# Fitting a helical minibinder to a DUF2225 domain-containing protein

The starting design is an 83-residue minibinder that lays its second and third helices, and the loop between them, against a bacterial DUF2225 domain-containing protein.

Target sequence: MSDQDKPEIHEEPAAIPFSEFLESVPPGTLTNITDLTKTRHYQGGGVAGYVLFTPEIQLHCPSDSCNGIRFFRRTNSSVPDIPDDTFHFLYLSYVCSNCRKTEKTFSLAAQRDVKAISGKCYKFGELPEYGPPTAARLIKLIGPDRELFLKGRRCENQGLGIGAFVYYRRVVEEQKNRILDEVIKVSQKVGAPAEAIKTLEAAKVETQFSKALANVKDAIPQALLINGHNPLTLLHSALSDGLHLRSDEHCLEIASSIRVILAELSERLAQALKDEAELNKALSRLMAKK

Starting binder sequence: MSFSDLDDEELDKIIDEALDNGGFESIQEKFFKGFFEFMAEKIDDDDDSDWDSLTDDADKFFKEFYKKREKLEEKIRERLRRR

The two are predicted to dock like this:
């Protein structure tokens, strides 16, 4: 259980700030909120009404200029009124303040406490979906099995570790040769030894998936190492360890590791090919002078 | 426990209890625990598991889960509208 989830579950649900609810609570949980609304006042100071509190929130922004935690601000033209203590159904929309491109919309049911700014809120969903986004380069590396991979992402985002592991394992096994082809492509372009390329080609014809990954542990070009480690060796280790079904939490840790390794590999493959393309373009320009 | 084993009356009781006691985490938690036990029984310790069949089983489970979840969300909206 994470540090932010340590309220006492059996005695009373803890109330949280609305910003924390928007940022961190997955859909499907009716949550007590300390500051769901703000008051409006009559000229004489009495409470005239209540409107939804729309705080700045911090979310991961995946755009190229951001790629990190950024503040998001409300884009709704007006702040929704919460005129009574029934549930009010609404959409609340935000945009990244840095790039002004990344949007997040929440589908909510909000119930204000009588004569208070506190209340309850239920999240039906958010768009984009709750959880970290999946990098486009990773989807491109996966190729035809992207829908199975996204099912694994949905499991991972919901905390269902064995589901994430099963889908990710199936995708990596089925796309072994596609992944090896990209590694071979980069190896050829960076001038890797012919022996290493032959080892990678031999792994493509190996019918036992685990053996294929083990056989290529020394055949990876340095440009593709992750902090000095062979990503295919890391994948092999994670996929083997995931077979030891100790708990769903363990499966989730393994599944997350597989996704991170694939995402990092996809990024390094793309960078290596881009560097080659820039060099070839420069040489073509120099050779064309005359 | 399979989500398909619950009829509408049992779902209504579970929804009422969860809303009165502060959430649906117990419903989802039970369902996911049942899924873990189901899948763990089918996965071998070695590399010879049929991962196509395992993903087919997971697909069938989630198809039923999401179908029931749509009905569950309709019931939740109805109950929240009344409160």
């Amino acid at each position: 259980m994470s540090d932010q989830d340590k309220p006492e579950i059996h005695e009373e649900p803890a109330a949280i700030p609305f910003s924390e609810f928007l940022e961190s609570v997955p859909p499907g949980t009716l949550t007590n909120i300390t500051d769901l609304t703000k008051t409006r006042h009559y000229q004489g100071g009495g409470v005239a009404g209540y409107v939804l509190f729309t705080p700045e929130i911090q979310l991961h922004c995946p755009s190229d200029s951001c790629n990190g935690i950024r503040f998001f601000r409300r884009t709704n033209s007006s702040v929704p009124d919460i005129p009574d203590d029934t549930f009010h159904f609404l959409y609340l929309s935000y945009v990244c303040s840095n790039c002004r491109k990344t949007e997040k919309t929440f589908s909510l049911a909000a119930q204000r406490d009588v004569k208070a700014i506190s209340g309850k809120c239920y999240k039906f969903g958010e768009l984009p979906e709750y959880g970290p986004p999946t990098a486009a380069r990773l989807i491109k590396l996966i190729g035809p099995d992207r829908e199975l991979f996204l099912k694994g992402r949905r499991c991972e985002n919901q905390g269902l570790g064995i589901g994430a592991f099963v889908y990710y394992r199936r995708v990596v096994e089925e796309q072994k040769n596609r992944i090896l082809d990209e590694v071979i492509k980069v190896s050829q372009k960076v001038g890797a030894p012919a022996e290493a390329i032959k080892t990678l080609e031999a792994a493509k014809v190996e019918t036992q998936f685990s053996k294929a990954l083990a056989n290529v542990k020394d055949a990876i070009p340095q440009a593709l190492l992750i902090n000095g480690h062979n990503p295919l060796t890391l994948l092999h280790s994670a996929l083997s360890d995931g077979l030891h079904l100790r708990s769903d939490e363990h499966c989730l840790e393994i599944a997350s590791s597989i996704r991170v390794i694939l995402a990092e590999l996809s990024e390094r493959l793309a960078q290596a090919l881009k560097d080659e393309a820039e060099l070839n373009k420069a040489l073509s320009r120099l050779m064309a002078k005359k | 426990m399979s989500f398909s084993d619950l009829d509408d009356e049992e779902l209504d009781k579970i929804i009422d209890e969860a809303l009165d006691n502060g959430g649906f985490e117990s419903i989802q938690e039970k369902f996911f625990k049942g899924f873990f036990e189901f899948m763990a029984e089918k996965i071998d310790d070695d590399d010879d598991s049929d991962w196509d069949s395992l993903t087919d089983d997971a697909d069938k489970f989630f198809k039923e889960f999401y179908k029931k979840r749509e009905k569950l969300e309709e019931k939740i909206r109805e109950r929240l509208r009344r409160r």

All structures and effects described here come from comparing computed predictions, not from measurements.

The binder's Phe32, Phe35, Phe36 and Met39 cover a hydrophobic patch around the target's Leu160 and Ile162. Its third helix runs past the target's Arg170, Tyr167 and Lys151, ending near Phe87 and Phe89. Each variant is made from the current lead, the best design so far, which is initially the starting design. Changed residues always belong to the binder.

## The loop and the third helix

What does Asp44→Glu + Asp47→Gly + Asp59→Gln do? In the loop, Asp44 grazes the target's Leu243, while Asp47 pairs with Arg169 and hydrogen-bonds to Ser210. On the helix, Asp59 makes a salt bridge to the target's Lys151 and hydrogen-bonds to Tyr167. The variant ranks far lower, with no reliable placement on the target. Removing both salt-bridging charges is a plausible cause.

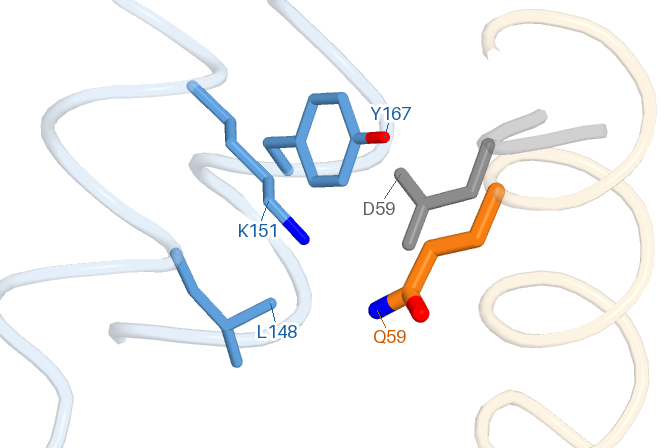
Asp59→Gln beside Lys151 and Tyr167, with the old side chain gray, the new one orange and target residues blue. Here and below, any dashes link polar atoms that lie close in one sampled model; the discussion ignores those that don't recur across predictions.

How about Asp59→Arg + Tyr66→His? Asp59 pairs with the target's Lys151, and Tyr66 rests on Arg154 while hydrogen-bonding to Gln158. This scores far below the current lead, and its position is uncertain. Arginine would face a like charge in Lys151, though the shorter histidine may also contribute.

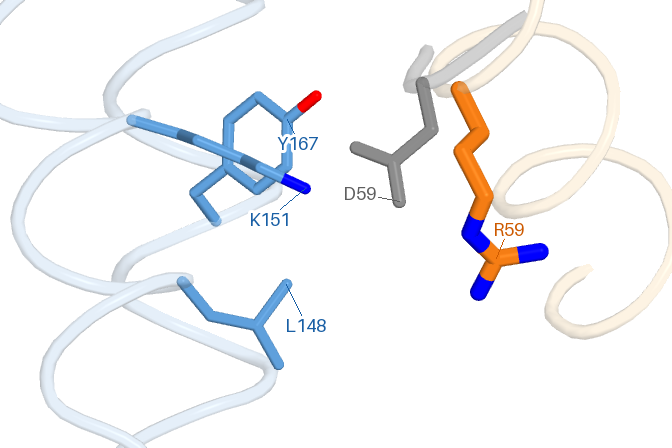
Asp59→Arg, overlaid on the earlier design's pose, near the target's Lys151 and Tyr167.

What follows from Asp44→Trp + Trp51→Asn + Leu54→Val? Asp44 and Leu54 only brush the target, whereas Trp51 nestles among its Phe165, Val166, Arg169, Arg170 and Leu243. The combination is computed to be strongly unfavorable, leaving no dependable pose. Asparagine probably cannot fill the space that the broad indole ring occupies.

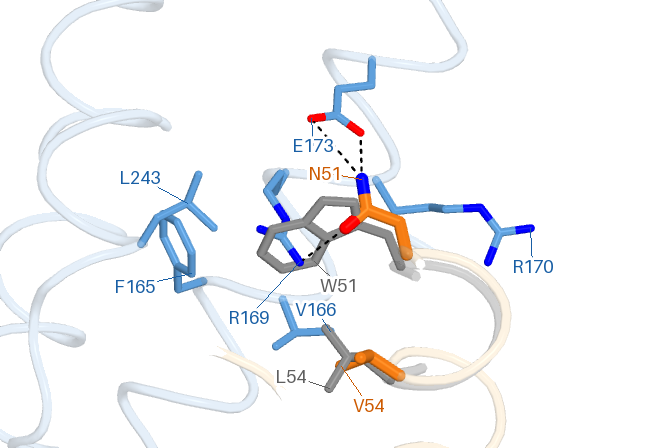
Trp51→Asn and Leu54→Val by the target's Phe165, Val166, Arg169, Arg170 and Leu243.

What if the charges are kept, as in Asp44→Glu + Asp47→Glu + Arg77→Lys? Both aspartates lie by the target's Leu243, Asp47 also engaging Arg169 and Ser210, while Arg77 leans on Phe89 and Phe124. The variant ranks lower. Lys77 keeps its partners, and Glu47 keeps its polar bonds but packs against Ser210 instead of Leu243. The longer acid may fit less neatly, though the contacts offer little explanation.

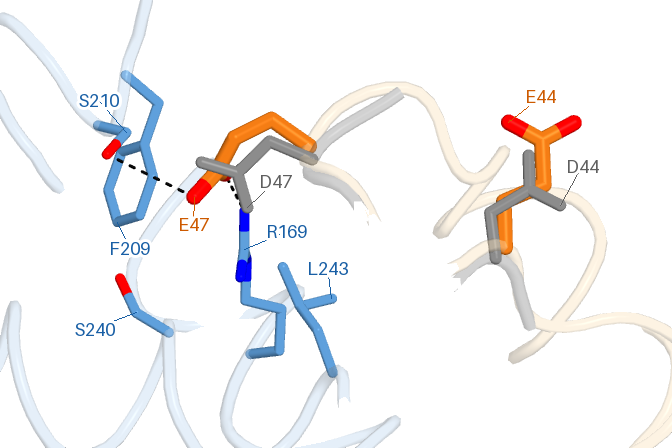
Asp47→Glu and Asp44→Glu near the target's Arg169, Ser210 and Leu243.

## The second helix and the central contacts

Where does Phe24→Leu + Thr55→Ser land? Phe24 lies against the target's Gly28 and Tyr122, and Thr55 against Val166, Tyr167 and Arg170. It scores about level with the current lead, which stays. Leu24 trades its packing for a backbone hydrogen bond to Gly28. Ser55 leaves Val166 but hydrogen-bonds to Arg170, which also gains a salt bridge from the binder's Asp56. New polar bonds may offset lost packing.

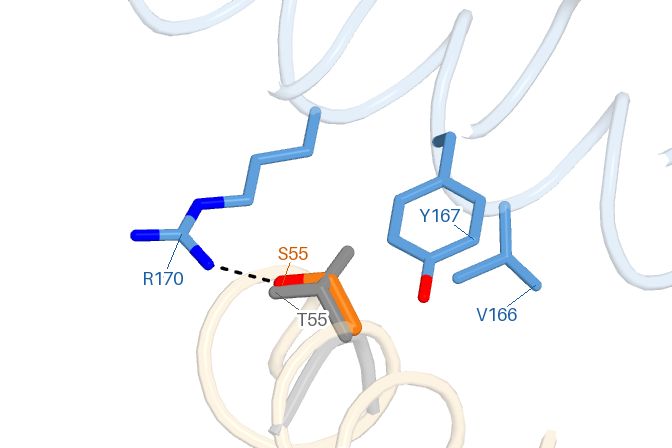
Thr55→Ser beside the target's Val166, Tyr167 and Arg170.

And Phe24→Met + Asp59→Glu? Phe24 again starts on the target's Gly28 and Tyr122, and Asp59 on Lys151 and Tyr167. The pair is computed to be unfavorable. Met24 behaves much as leucine did, while Glu59 retains the salt bridge but loses a backbone hydrogen bond involving Tyr167. Either the missing ring or the acid's extra length could be responsible.

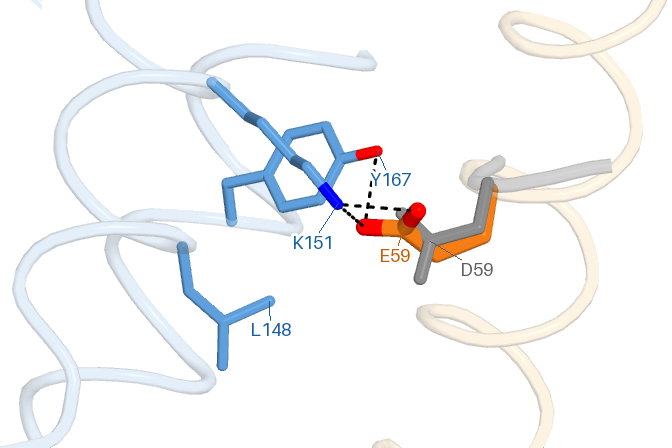
Asp59→Glu with the target's Lys151 and Tyr167.

What comes of Trp51→Glu + Thr55→Asp + Glu73→Met? Trp51 and Thr55 both contact the target's Val166 and Arg170, while Glu73 skims Phe124. The variant ranks far lower and has no trustworthy pose. Acids might seem suited to the nearby arginines, but they probably cannot replace packing against valine and the arginines' hydrocarbon stems.

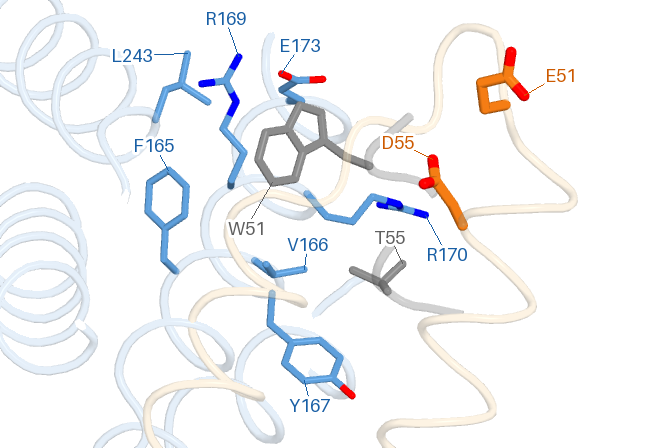
Trp51→Glu and Thr55→Asp, overlaid on the earlier pose, near the target's Val166, Arg169 and Arg170.

How does Glu25→Asn + Phe36→Tyr fare? Glu25 hardly reaches the target's Thr29, and Phe36 sits against Ile162, Ser247 and Asp248. This ranks higher and becomes the current lead. Tyr36 preserves the ring's packing and adds a hydrogen bond to the backbone of the target's Leu245. Asn25 remains marginal, so the hydroxyl is the likelier explanation, although neither change is tested alone.

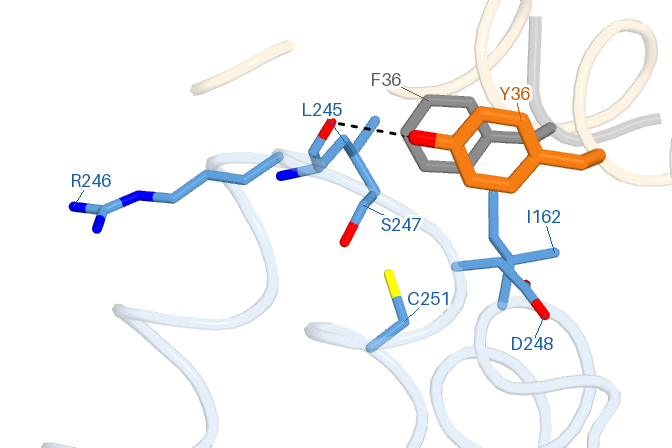
Phe36→Tyr among the target's Ile162, Leu245, Ser247 and Asp248.

## Along the third helix and its neighbors

What is the effect of Asn25→Asp + Glu73→Leu + Arg77→Lys? Asn25 grazes the target's Thr29, Glu73 now packs against Phe124, and Arg77 against Phe89 and Phe124. The variant scores far below the current lead. Lys77 keeps its partners, but neither Asp25 nor Leu73 holds a lasting contact. Those modest losses do not fully explain so large a drop.

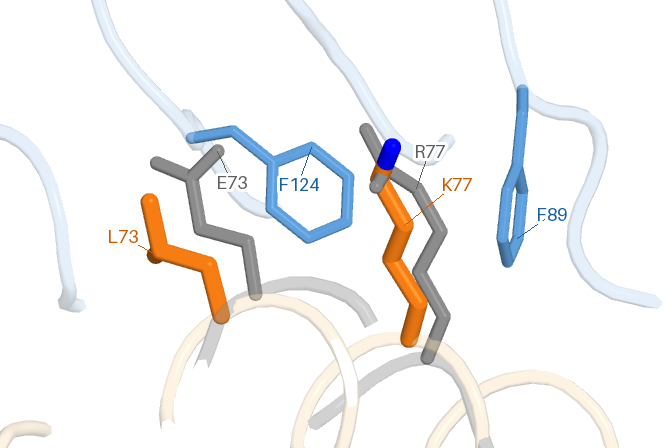
Arg77→Lys and Glu73→Leu near the target's Phe89 and Phe124.

What about Phe62→Thr + Arg77→Lys? Phe62 covers the target's Cys155, Leu160 and Tyr167, with Arg77 placed as before. The ranking is essentially unchanged, and the current lead stays. Lys77 again holds its place, while Thr62 scarcely reaches the ring's former partners. Some packing loosens elsewhere, but the binder's Phe61 moves onto Leu160 and Tyr36 gains a hydrogen bond to Ser247's backbone, perhaps compensating.

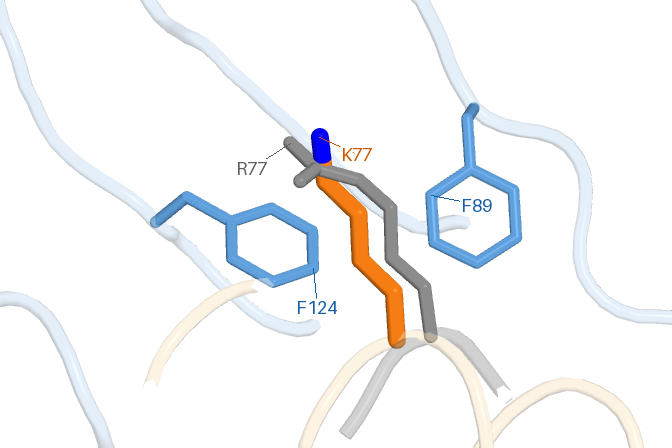
Arg77→Lys beside the target's Phe89 and Phe124.

What happens with Trp51→Glu + Asp59→Glu? Trp51 fills its site by the target's Phe165 and Val166, here also hydrogen-bonding to Glu173, and Asp59 holds Lys151 and Tyr167. The result is computed to be highly unfavorable, with no settled pose. An earlier variant containing Glu59 stayed docked, so suspicion falls mainly on losing the tryptophan.

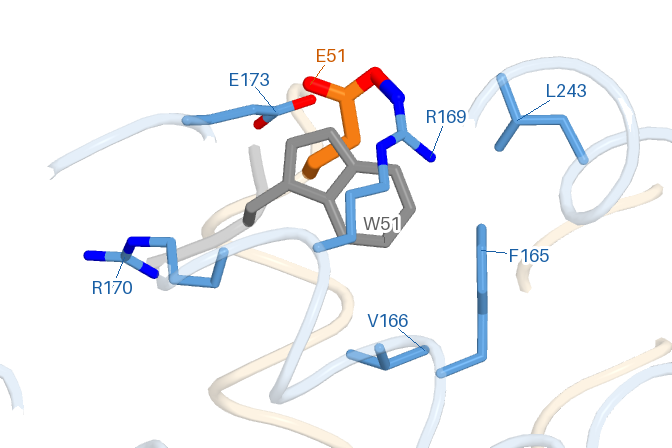
Trp51→Glu near the target's Phe165, Val166, Arg169, Arg170 and Glu173.

Where does Phe32→Lys + Phe65→Tyr + Arg69→Lys rank? Phe32 rests on the target's Gln158 and Leu160, Phe65 has no persistent partner, and Arg69 skims Phe124. It ranks far higher and takes over as the current lead. Lys32 lies along Gly159 and Leu160, while Tyr65 and Lys69 lightly touch Gln158. Elsewhere, the binder's Thr55 and Glu73 gain hydrogen bonds to Arg170 and Tyr122, and its Arg83 packs on Phe87. The whole binder may be better seated, but no single change can be credited.

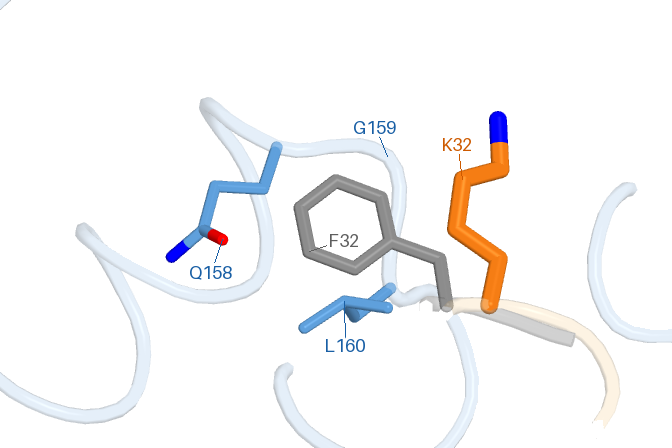
Phe32→Lys alongside the target's Gln158, Gly159 and Leu160.

## The hydrophobic patches and the Lys151 site

How do the swaps Met39→Leu + Leu54→Val turn out? Met39 spans the target's Ile162 and Val166, and Leu54 just brushes Val166. The variant scores far below the current lead. Val54 now packs against Val166, but Leu39 reaches only Ile162, and the Trp51 contact with Arg170 and the Tyr66 bond to Gln158 disappear. Branched leucine may lack methionine's flexible reach.

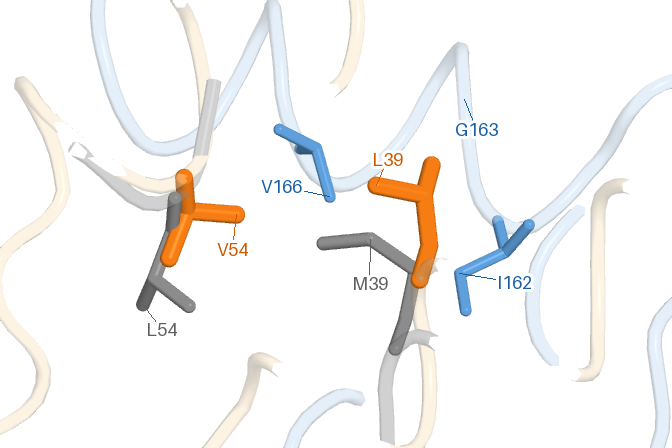
Met39→Leu and Leu54→Val by the target's Ile162, Gly163 and Val166.

What results from Glu41→Ala + Asp59→Gln + Leu80→Val? Glu41 has no regular partner, Asp59 pairs with the target's Lys151, and Leu80 sits among Phe87, Phe89 and Tyr122. This ranks much lower, and the binder cannot be placed with confidence. A neutralized acid and a shortened hydrophobic side chain could weaken separate anchors at once.

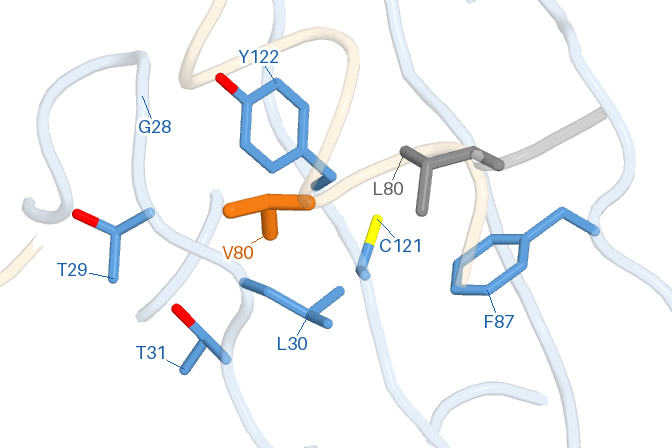
Leu80→Val, overlaid on the earlier pose, near the target's Phe87 and Tyr122.

How does Lys63→Asp + Ile76→Val compare? Lys63 makes no lasting target contact, and Ile76 leans on the target's Tyr122. The pair is computed to be strongly unfavorable. Asp63 stays clear, Val76 touches both Tyr122 and Phe124, and the binder's Phe24 shifts from Leu30 to Gly28. These contacts do not account for the drop.

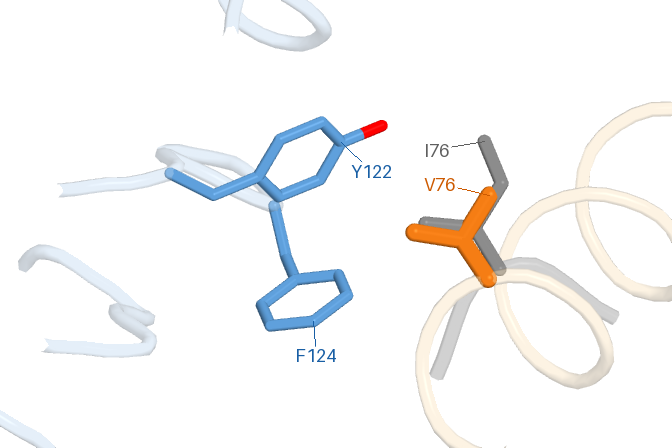
Ile76→Val against the target's Tyr122 and Phe124.

What does pairing Met39→Leu + Asp59→Gln bring? Met39 bridges the target's Ile162 and Val166, while Asp59 engages Lys151 and Tyr167. It ranks far lower. Leu39 again misses Val166, and Gln59 offers Lys151 a hydrogen bond in place of a salt bridge. The binder's Thr55 and Glu73 also lose their hydrogen bonds, suggesting that the disturbance spreads along the helix.

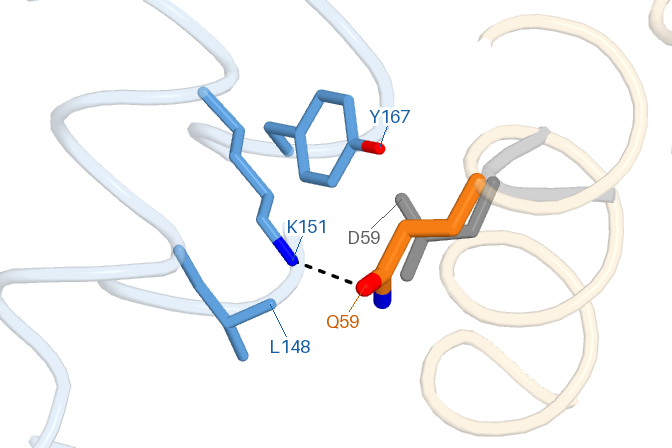
Asp59→Gln next to the target's Lys151 and Tyr167.

And what of Asp59→Gln + Leu72→Thr? Asp59 holds the target's Lys151 and Tyr167, whereas Leu72 has no steady partner on the target. The variant scores far below the current lead, without a convincing pose. The lost charge is again a likely cause, although threonine could also unsettle the binder's helix.

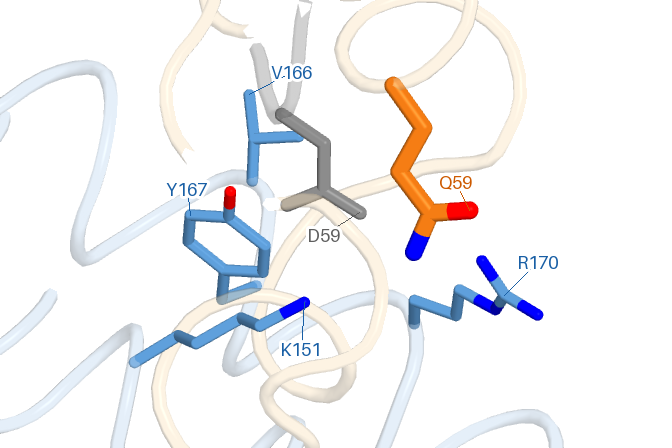
Asp59→Gln, overlaid on the earlier pose, near the target's Lys151 and Tyr167.

## What the target asks of a binder

The best design carries Glu25→Asn + Phe32→Lys + Phe36→Tyr + Phe65→Tyr + Arg69→Lys. It ranks far above the start, with a confidently predicted interface.

Final binder sequence: MSFSDLDDEELDKIIDEALDNGGFNSIQEKFKKGFYEFMAEKIDDDDDSDWDSLTDDADKFFKEYYKKKEKLEEKIRERLRRR

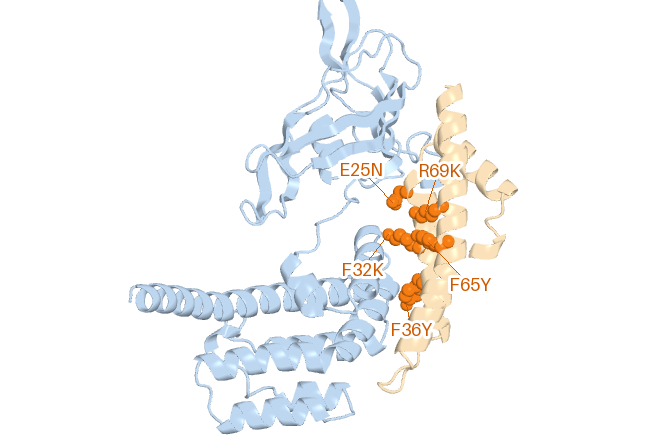
The final complex, with the target pale blue, the binder pale orange and side chains that differ from the start as orange spheres.

The predictions favor a large aromatic residue, Trp51, against the target's Phe165, Val166, Arg169 and Arg170, and short acids, Asp47 and Asp59, facing Arg169 and Lys151. Over the target's Ile162 they favor flexible Met39 and a ring with a hydroxyl, Tyr36. Lys32, Tyr65 and Lys69 are favored as a set near the target's Gln158. Ile76 and Leu80 are worth keeping against the target's aromatic patch around Tyr122, while binder positions 24, 55, 62 and 77 accept some substitutions in combination.

The predictions argue against small or acidic replacements for Trp51, leucine at 39, and lengthening, neutralizing or reversing the acid at 59. Because every variant combines changes, these preferences remain inferences, firmest for Trp51 and Asp59, where different replacements repeatedly accompany lower rankings.